# Side-chain swaps in a minibinder against a Rhodospirillales bacteriophage protein

The target, a bacteriophage protein from Rhodospirillales: MPAEYQIYRVPLDAAGADDIRIEANYFKLLWAGTLDANGRPAVKDLAAMIEVSIGTAVDDYIPMGINTLVSGKASRYKLRWNAQPGKWAFILISLIDPRTAAIQVDAPPTSQIVTQAMGSSLAASAATIGVAASQVVAASGTRQKLTVKNNSASAIVYLGADNAVTSASGFPLGPGEGFTFEGTQAAVWAIASAAATDVRILAEG

The starting design, a 72-residue minibinder: SFYYEYDEELTREAKKIGKVNAKKAYELLKQFFPYMKKSEEEILKLLRILFPKESKEKLKKVAKGVIELINQ

Here is the predicted structure of the unmutated complex.
């Protein structure tokens, strides 16, 4: 289901800019100020601000203080700000009217933005598999992306979650085909249609 | 086009000003927008939102006066 709103946390410590491409009907600077040790709003700063250019035309930046609300359908929000040391801004981009929804800075939204940690390593490996299920990739608590490729010219590889994978139950990779898992930390098991089937793995972590 | 609604405190302070002039506008902007890029163009845009019943020509003169006060 599409998210009704999103809240963006903007560090104002140094001058900066952002370009957010999302369809919405409302933009609001919900709160700005300092954060406490736990990263939660602490001291409101009525002087804190950002500038926003809404829409797709020539940039037309308008200053936004706390509680400034902009109504109107748009698909793009360009932000910029001067340095405001120690300050953070919480902005709302919403399909629904925030005046009727009582949206709070710390409320868990139905549309929470989840940022994926940046990976710092890349590992390539190979496995030879056959007609019996075998584990091609171990579980990893630090893995972020995983690509598995069937490097056989003729065999089919069937991916699964455990040693129960079969050619009837597994996700098939035809010759030369690959699949990228966009965030699994789980082990990956496979079975092939032929002995000595070459599988290649690229893991980011 | 977009409809802007500023904070109730800012809106109330702007309404108290009544007939806006460069000094009153400068004091309001200094209080509520101290980190704003201080160009005549941006000041004019903000003044037109805050004082929608004032003529553009008057607000252009006010914005110019604000820049002069900033540059003192």
């Amino acid at each position: 289901m599409p998210a009704e709103y999103q809240i963006y946390r903007v560090p104002l410590d140094a001058a900066g800019a952002d370009d957010i491409r999302i369809e919405a009907n409302y933009f609001k600077l919900l709160w700005a100020g300092t954060l406490d040790a736990n990263g939660r709003p602490a001291v409101k700063d009525l002087a804190a601000m950002i500038e926003v250019s809404i829409g797709t035309a020539v940039d037309d930046y308008i200053p936004m203080g706390i509680n400034t609300l902009v109504s109107g359908k748009a698909s793009r929000y360009k932000l910029r700000w001067n340095a405001q040391p120690g300050k953070w801004a919480f902005i709302l981009i919403s399909l629904i009217d925030p005046r009727t929804a009582a949206i709070q800075v710390d409320a868990p939204p139905t549309s929470q933005i989840v940022t994926q940690a940046m990976g710092s390593s890349l590992a390539a490996s190979a496995a030879t598999i056959g007609v019996a299920a075998s584990q091609v990739v171990a579980a990893s608590g630090t893995r972020q992306k995983l690509t598995v490729k069937n490097n056989s010219a003729s065999a089919i590889v069937y991916l699964g979650a455990d040693n129960a994978v079969t050619s009837a139950s597994g996700f098939p990779l035809g010759p030369g085909e690959g699949f990228t898992f966009e965030g699994t930390q789980a082990a990956v098991w496979a079975i092939a249609s032929a002995a000595a089937t070459d599988v290649r793995i690229l893991a980011e972590g | 086009s977009f409809y802007y609604e500023y904070d109730e405190e800012l809106t109330r302070e702007a309404k108290k000003i009544g007939k806006v002039n460069a000094k009153k506008a400068y004091e309001l902007l200094k209080q509520f927008f101290p980190y704003m890029k201080k160009s005549e163009e941006e000041i004019l845009k903000l003044l037109r939102i805050l004082f929608p019943k004032e003529s553009k020509e008057k607000l252009k003169k006010v914005a110019k006066g604000v820049i002069e006060l900033i540059n003192q």

Nothing here was measured in the laboratory; all structures and effects on binding were predicted by computation.

The site had three parts. A short binder strand paired with a target strand through backbone hydrogen bonds to the target's Leu69 and Ser71. A binder loop, residues 33 to 37, lay across the target's Ala47, Met49 and Pro63 and reached its Glu51 and Asn82. The binder's third helix faced the target's Ile62 and Pro63, bordered by the charged Glu51, Asp60 and Arg80.

Each step swapped binder residues in the best design so far, called the reference, and was compared with it.

## The strand and the loop

Step 1 swapped Phe2 to Asp and Tyr4 to Asp. Phe2 had rested against the target's Ile54, Val70, Gly72 and Ala74, and Tyr4 against its Ile62, Met64 and Val70. Predicted affinity decreased sharply, and the binder could not be placed reliably. Burying carboxylates on this largely nonpolar surface was probably costly, although the effects of the two swaps could not be separated.

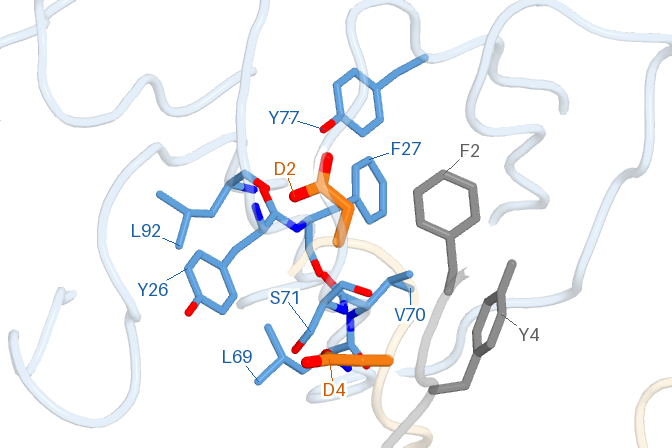
Phe2 to Asp and Tyr4 to Asp, overlaid on the reference pose near the target's Leu69, Val70 and Ser71, with old side chains gray, new ones orange and target residues blue. Throughout, dashed lines are the polar contacts of just the one model drawn; a bond that most other predictions lack is treated as absent in the text.

Step 2 changed Tyr35 to Val in the loop. The tyrosine had touched the target's Ala47, Met49 and Gln84, while its backbone hydrogen-bonded to the target's Asn82. The calculation strongly disfavored the swap and gave no dependable pose. Valine branches right beside the backbone, so it may have distorted the loop.

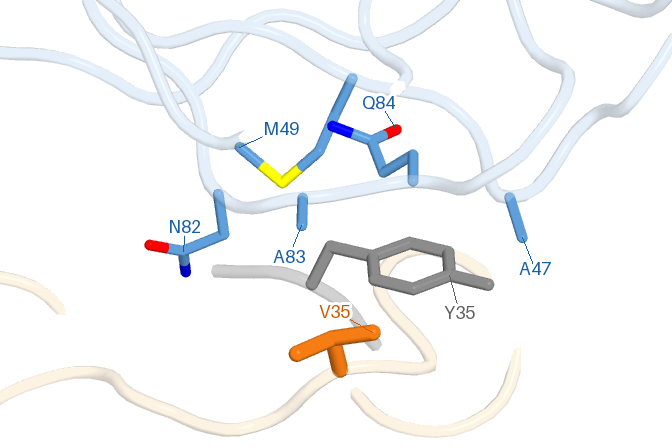
Tyr35 to Val, overlaid on the reference pose beside the target's Ala47, Met49, Asn82 and Gln84.

Step 3 swapped Asp7 to Pro, just beyond the strand, where the aspartate had leaned on the target's Asn67 and hydrogen-bonded to it. The modelled interaction got stronger, and this variant became the reference. Proline still touched Asn67, without the hydrogen bond. Elsewhere, the binder's Phe33 reached the target's Met64, and the binder's Glu42 reached the target's Tyr61. A stiffer backbone may have seated the binder a little differently.

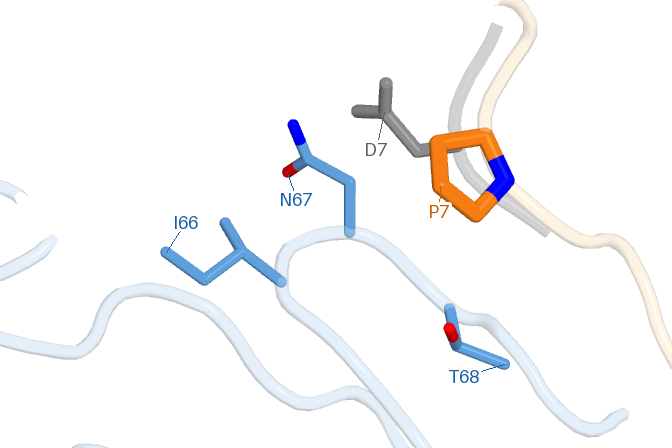
Asp7 to Pro beside the target's Ile66, Asn67 and Thr68.

Step 4 combined Tyr4 to Met with Pro7 to Arg. In the reference, Tyr4 lay on the target's Ile62 and Val70, and Pro7 on its Asn67. The pair underperformed by a wide margin in silico, leaving the binding pose uncertain. Both swaps put a flexible chain in place of a rigid ring, and either might have loosened the strand.

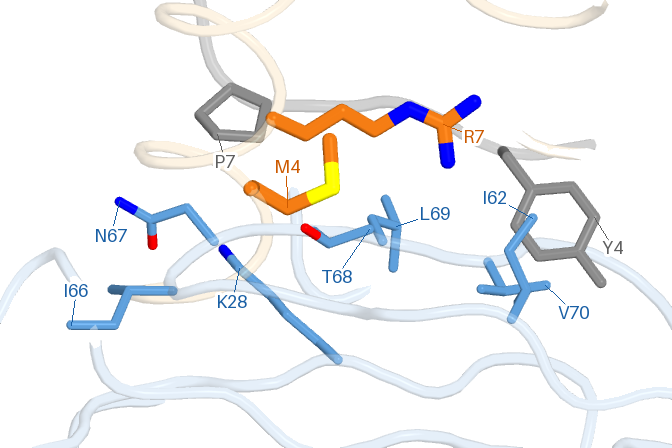
Tyr4 to Met and Pro7 to Arg, overlaid on the reference pose near the target's Ile62, Asn67 and Val70.

Step 5 changed Lys37 to Thr. The lysine had made a backbone hydrogen bond to the target's Glu51, but its positive charge sat close to the target's Arg80. Predicted affinity increased greatly, and Thr37 was carried forward. Threonine kept the backbone bond and added hydrogen bonds to the target's Glu51 and Asn82. It probably helped both by removing repulsion and by offering a hydroxyl at a suitable distance.

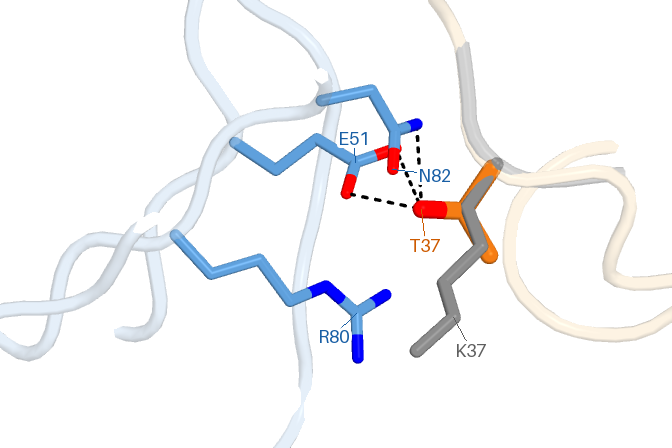
Lys37 to Thr among the target's Glu51, Arg80 and Asn82.

## Nonpolar contacts across the site

Step 6 paired Phe33 to Glu with Leu46 to Glu. Phe33 had covered the target's Met49, Pro63 and Met64, and Leu46 had touched the same proline. The combination was predicted to be highly deleterious, and no trustworthy pose emerged. This patch likely offered nothing to repay stripping water from a charged group, though neither swap was tested alone.

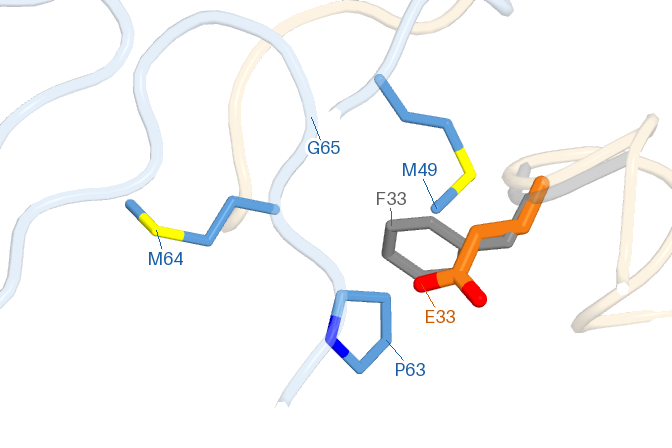
Phe33 to Glu, overlaid on the reference pose at the target's Met49, Pro63 and Met64.

Step 7 made the Tyr4 to Met swap by itself, replacing the ring that lay on the target's Ile62 and Val70. The modelled interaction got much weaker. Methionine still touched both and also reached the target's Thr68, but the binder's Glu42 lost its packing against the target's Glu51, Tyr61 and Ile62. The broad ring may have set the binder's position in a way that a flexible chain could not.

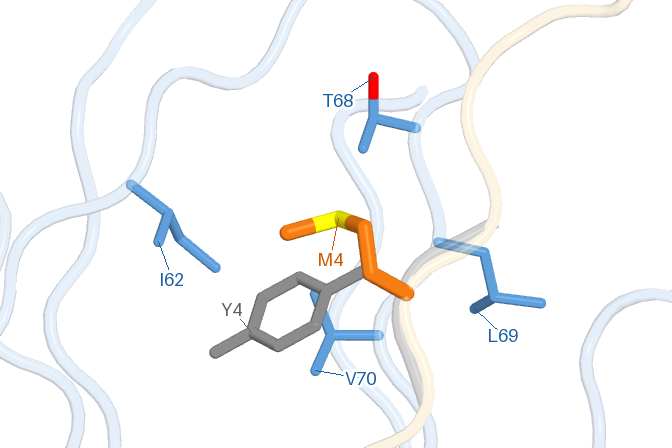
Tyr4 to Met against the target's Ile62, Thr68 and Val70.

Step 8 swapped Pro34 to Phe, where proline had sat against the target's Ala47. This variant was heavily disfavored by the calculation, and its placement was unreliable. The loop may have needed proline's restricted backbone, or lacked room for a large ring.

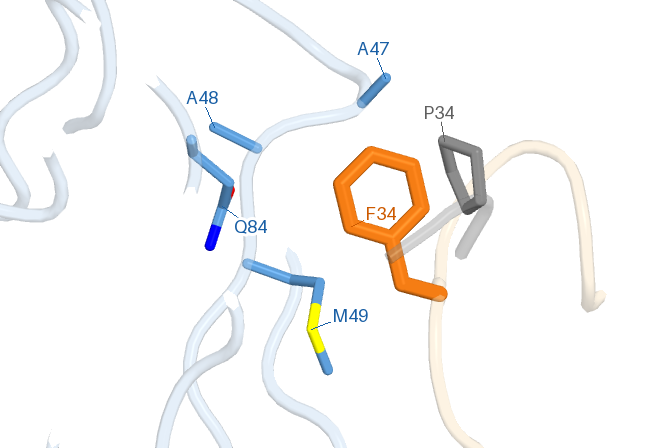
Pro34 to Phe near the target's Ala47, Met49 and Gln84.

## The charged rim and the flanking segments

Step 9 changed Glu42 to Thr in the third helix. The glutamate had formed a salt bridge with the target's Arg80 and touched its Tyr61, Ile62, Pro63 and like-charged Glu51. The swap was predicted to be neutral and was not kept. Threonine touched Pro63 and hydrogen-bonded to Arg80, while the binder's Thr37 lost its bond to the target's Asn82. Relief from repulsion may have roughly offset the lost interactions.

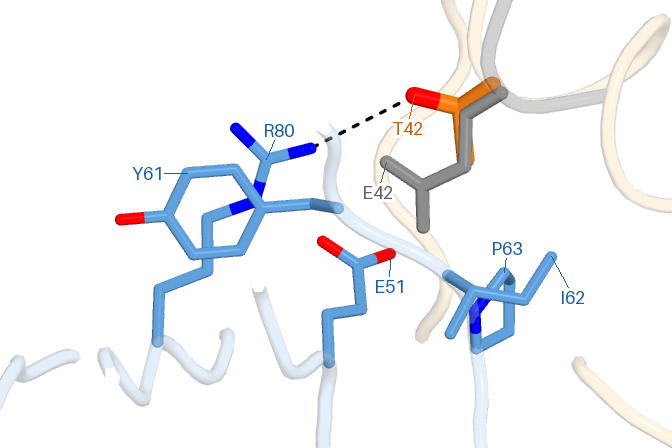
Glu42 to Thr near the target's Glu51, Pro63 and Arg80.

Step 10 combined Tyr4 to Ile with Pro34 to Val. Tyr4 had contacted the target's Ile62 and Val70, and Pro34 its Ala47. A large decrease in predicted affinity followed. Both new residues kept those partners, but the binder's Phe33 lost contact with the target's Met64, and the binder's Glu42 with the target's Glu51. Shape seemed to matter beyond nonpolar character, though the loss could not be assigned to either swap.

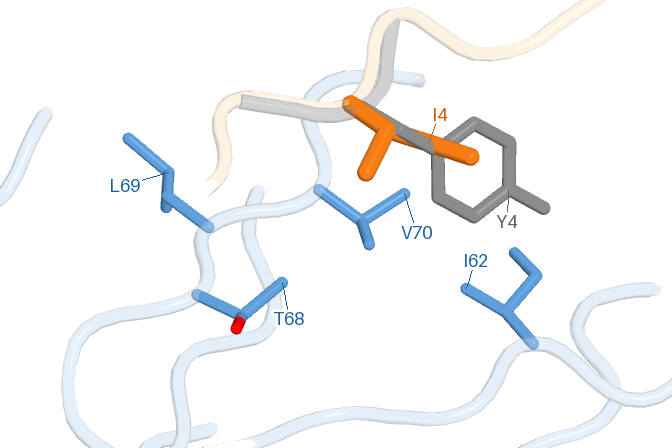
Tyr4 to Ile against the target's Ile62 and Val70.

Step 11 swapped Pro7 to Thr and Thr37 to Tyr. Pro7 had rested on the target's Asn67, and Thr37 had hydrogen-bonded to its Glu51 and Asn82. In silico, the variant greatly underperformed the reference. Thr7 only grazed the target's Ile66 and Asn67. Tyr37 kept the backbone bond and spread over the target's Glu51, Arg80, Trp81 and Asn82, but made no side-chain hydrogen bonds. Bulk may have been a poor substitute for those bonds, although the change at position 7 could also have contributed.

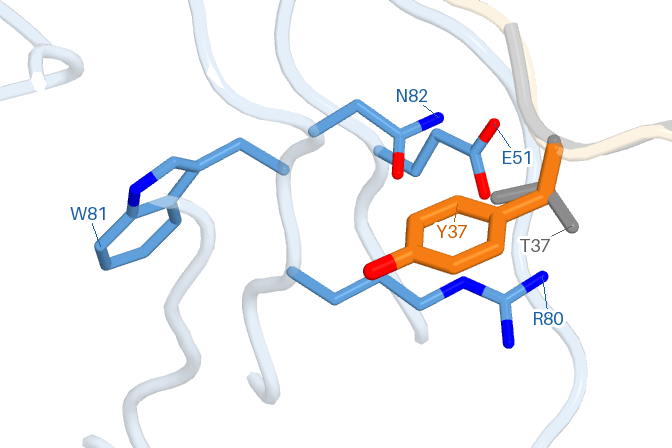
Thr37 to Tyr beside the target's Glu51, Arg80, Trp81 and Asn82.

Step 12 paired Glu42 to Tyr with Lys45 to Arg. Glu42 had bridged to the target's Arg80. Lys45 had touched the target's Ile62 and engaged its Asp60 through both charge and a hydrogen bond to the backbone. The modelled interaction became far weaker. Tyr42 lay on the target's Tyr61 and hydrogen-bonded to Arg80, while Arg45 kept the Asp60 salt bridge and bonded to the Tyr61 backbone. Neither touched the target's Ile62 or Pro63, but the contacts did not clearly explain so large a loss.

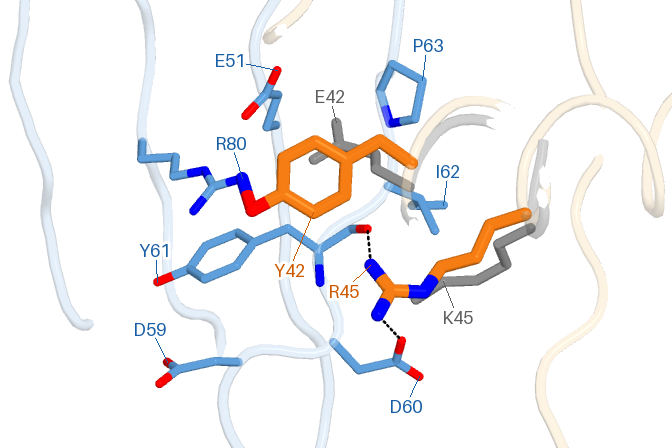
Glu42 to Tyr and Lys45 to Arg near the target's Asp60, Tyr61, Ile62 and Arg80.

## The third helix and the loop

Step 13 changed Leu46 to Ser, where leucine had leaned on the target's Pro63. The calculation favored this variant, which became the reference. Serine still touched Pro63, while the binder's Glu42 left the target's Ile62 and the binder's Lys45 lost its bond to the backbone of the target's Asp60. These contacts did not account for the gain, though a smaller residue may have eased crowding.

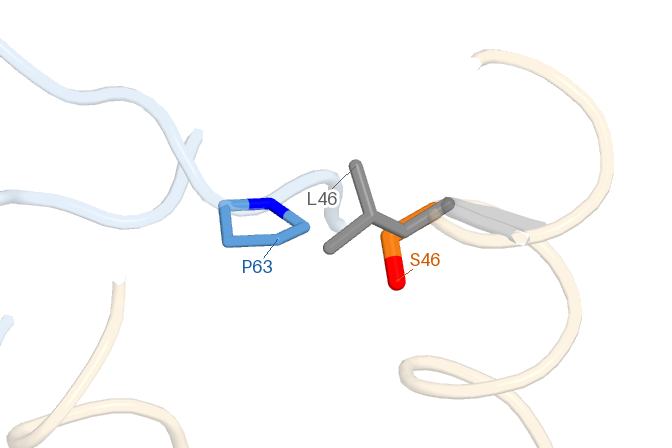
Leu46 to Ser beside the target's Pro63.

Step 14 swapped Tyr35 to Ala, removing the ring from a residue that had touched the target's Ala47, Met49 and Gln84. Predicted affinity was essentially unchanged, and the reference kept its tyrosine. Alanine gave up Ala47 but retained the other contacts and the backbone bond to the target's Asn82. The ring therefore appeared dispensable here, suggesting that valine's earlier problem lay in its shape, albeit in a different reference.

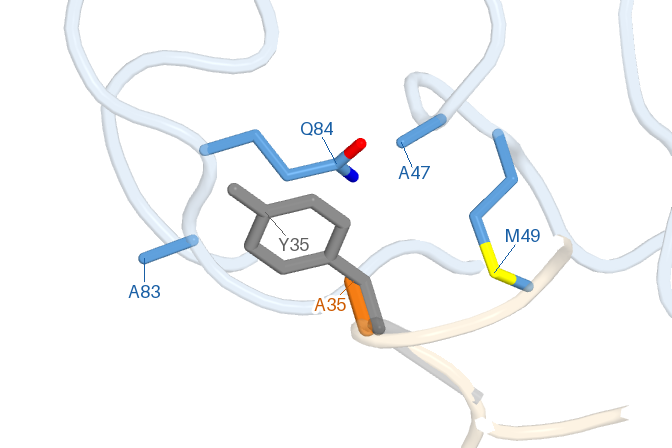
Tyr35 to Ala near the target's Ala47, Met49 and Gln84.

Step 15 combined Pro7 to Asp with Glu42 to Val. Pro7 had touched the target's Asn67 and Thr68, while Glu42 had contacted its Glu51, Tyr61 and Pro63 and bridged to its Arg80. The pair outperformed the reference in silico, and both swaps were carried forward. Asp7 regained the hydrogen bond to Asn67, Val42 touched only Pro63, and the binder's Glu5 stopped packing against the target's Leu69.

Since proline had earlier been preferred to aspartate, valine was a plausible source of the gain, but it was never isolated. Removing the charge with threonine had been neutral, so a fully nonpolar contact with the target's Pro63 may have mattered.

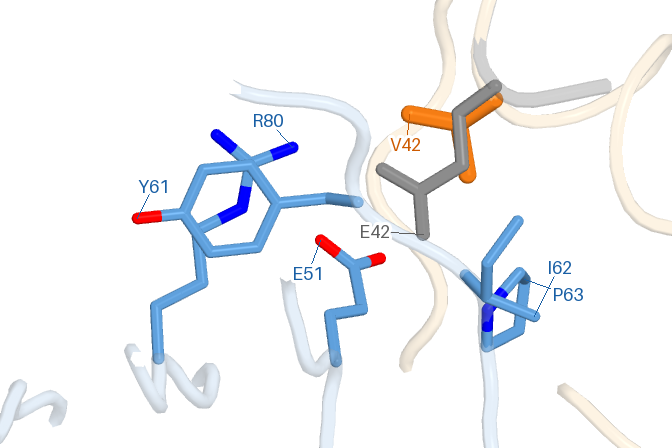
Glu42 to Val near the target's Glu51, Pro63 and Arg80.

Step 16 changed Tyr35 to Leu. In this reference, the tyrosine touched the target's Ala47, Met49 and Gln84 and also hydrogen-bonded to its Lys87. The swap was predicted to be deleterious. Leucine kept the backbone bond to the target's Asn82 but lost Ala47 and Lys87, and the binder's Ile49 came off the target's Ile62. Because alanine had been tolerated, an awkward fit of the branched chain seemed likelier than loss of the ring alone.

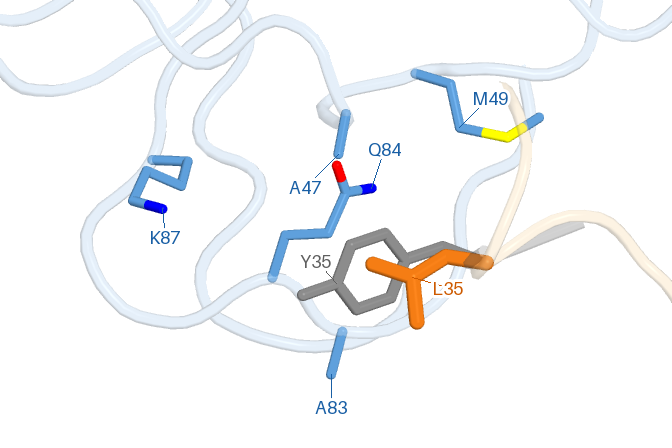
Tyr35 to Leu near the target's Ala47, Met49, Gln84 and Lys87.

Step 17 swapped Phe33 to Tyr, adding a hydroxyl to the ring that covered the target's Met49, Pro63 and Met64. The modelled interaction got weaker. Tyrosine kept those contacts and hydrogen-bonded to the target's Thr68 and Gly65 backbone, while the binder's Ile49 again lost the target's Ile62. The new bonds may not have repaid the cost of burying the hydroxyl and making room for it.

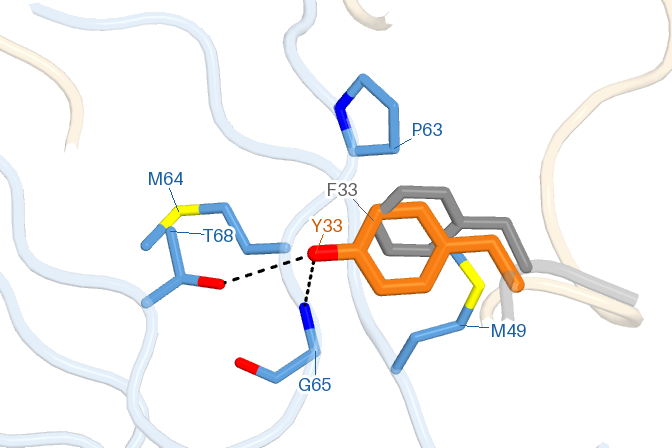
Phe33 to Tyr among the target's Met49, Pro63, Met64, Gly65 and Thr68.

## The whole interface

The best design overall came from step 15: SFYYEYDEELTREAKKIGKVNAKKAYELLKQFFPYMTKSEEVILKSLRILFPKESKEKLKKVAKGVIELINQ

It carried Lys37 to Thr, Glu42 to Val and Leu46 to Ser, with position 7 back at aspartate. It far outperformed the start in silico, and its interface was predicted with confidence.

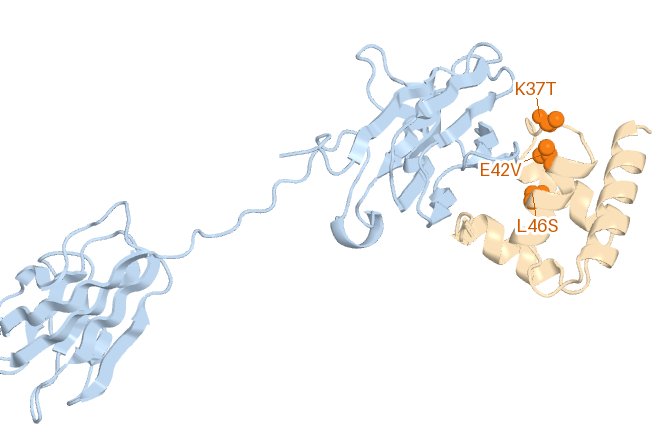
The final complex, with the target pale blue, the binder pale orange and side chains that differ from the start as orange spheres.

The predictions favored a binder whose paired strand was supported by aromatic Phe2 and Tyr4 around the target's Val70, with the clearest evidence for Tyr4. Both proline and aspartate served at binder position 7. In the loop, they favored Phe33 over the target's Met49 and Pro63, proline at 34, tyrosine or alanine at 35, and a small, uncharged hydrogen-bonding residue at 37. On the helix, they favored compact Val42 and Ser46 against the target's Pro63, with Lys45 retained opposite the target's Asp60.

The predictions argued against acidic residues on the nonpolar patches, a positive charge at binder position 37 beside the target's Arg80, aliphatic replacements for Tyr4, and branched aliphatic chains at 35. Variants that enlarged binder positions 33, 34, 37, or 42 and 45 together were also disfavored, even when they formed new contacts.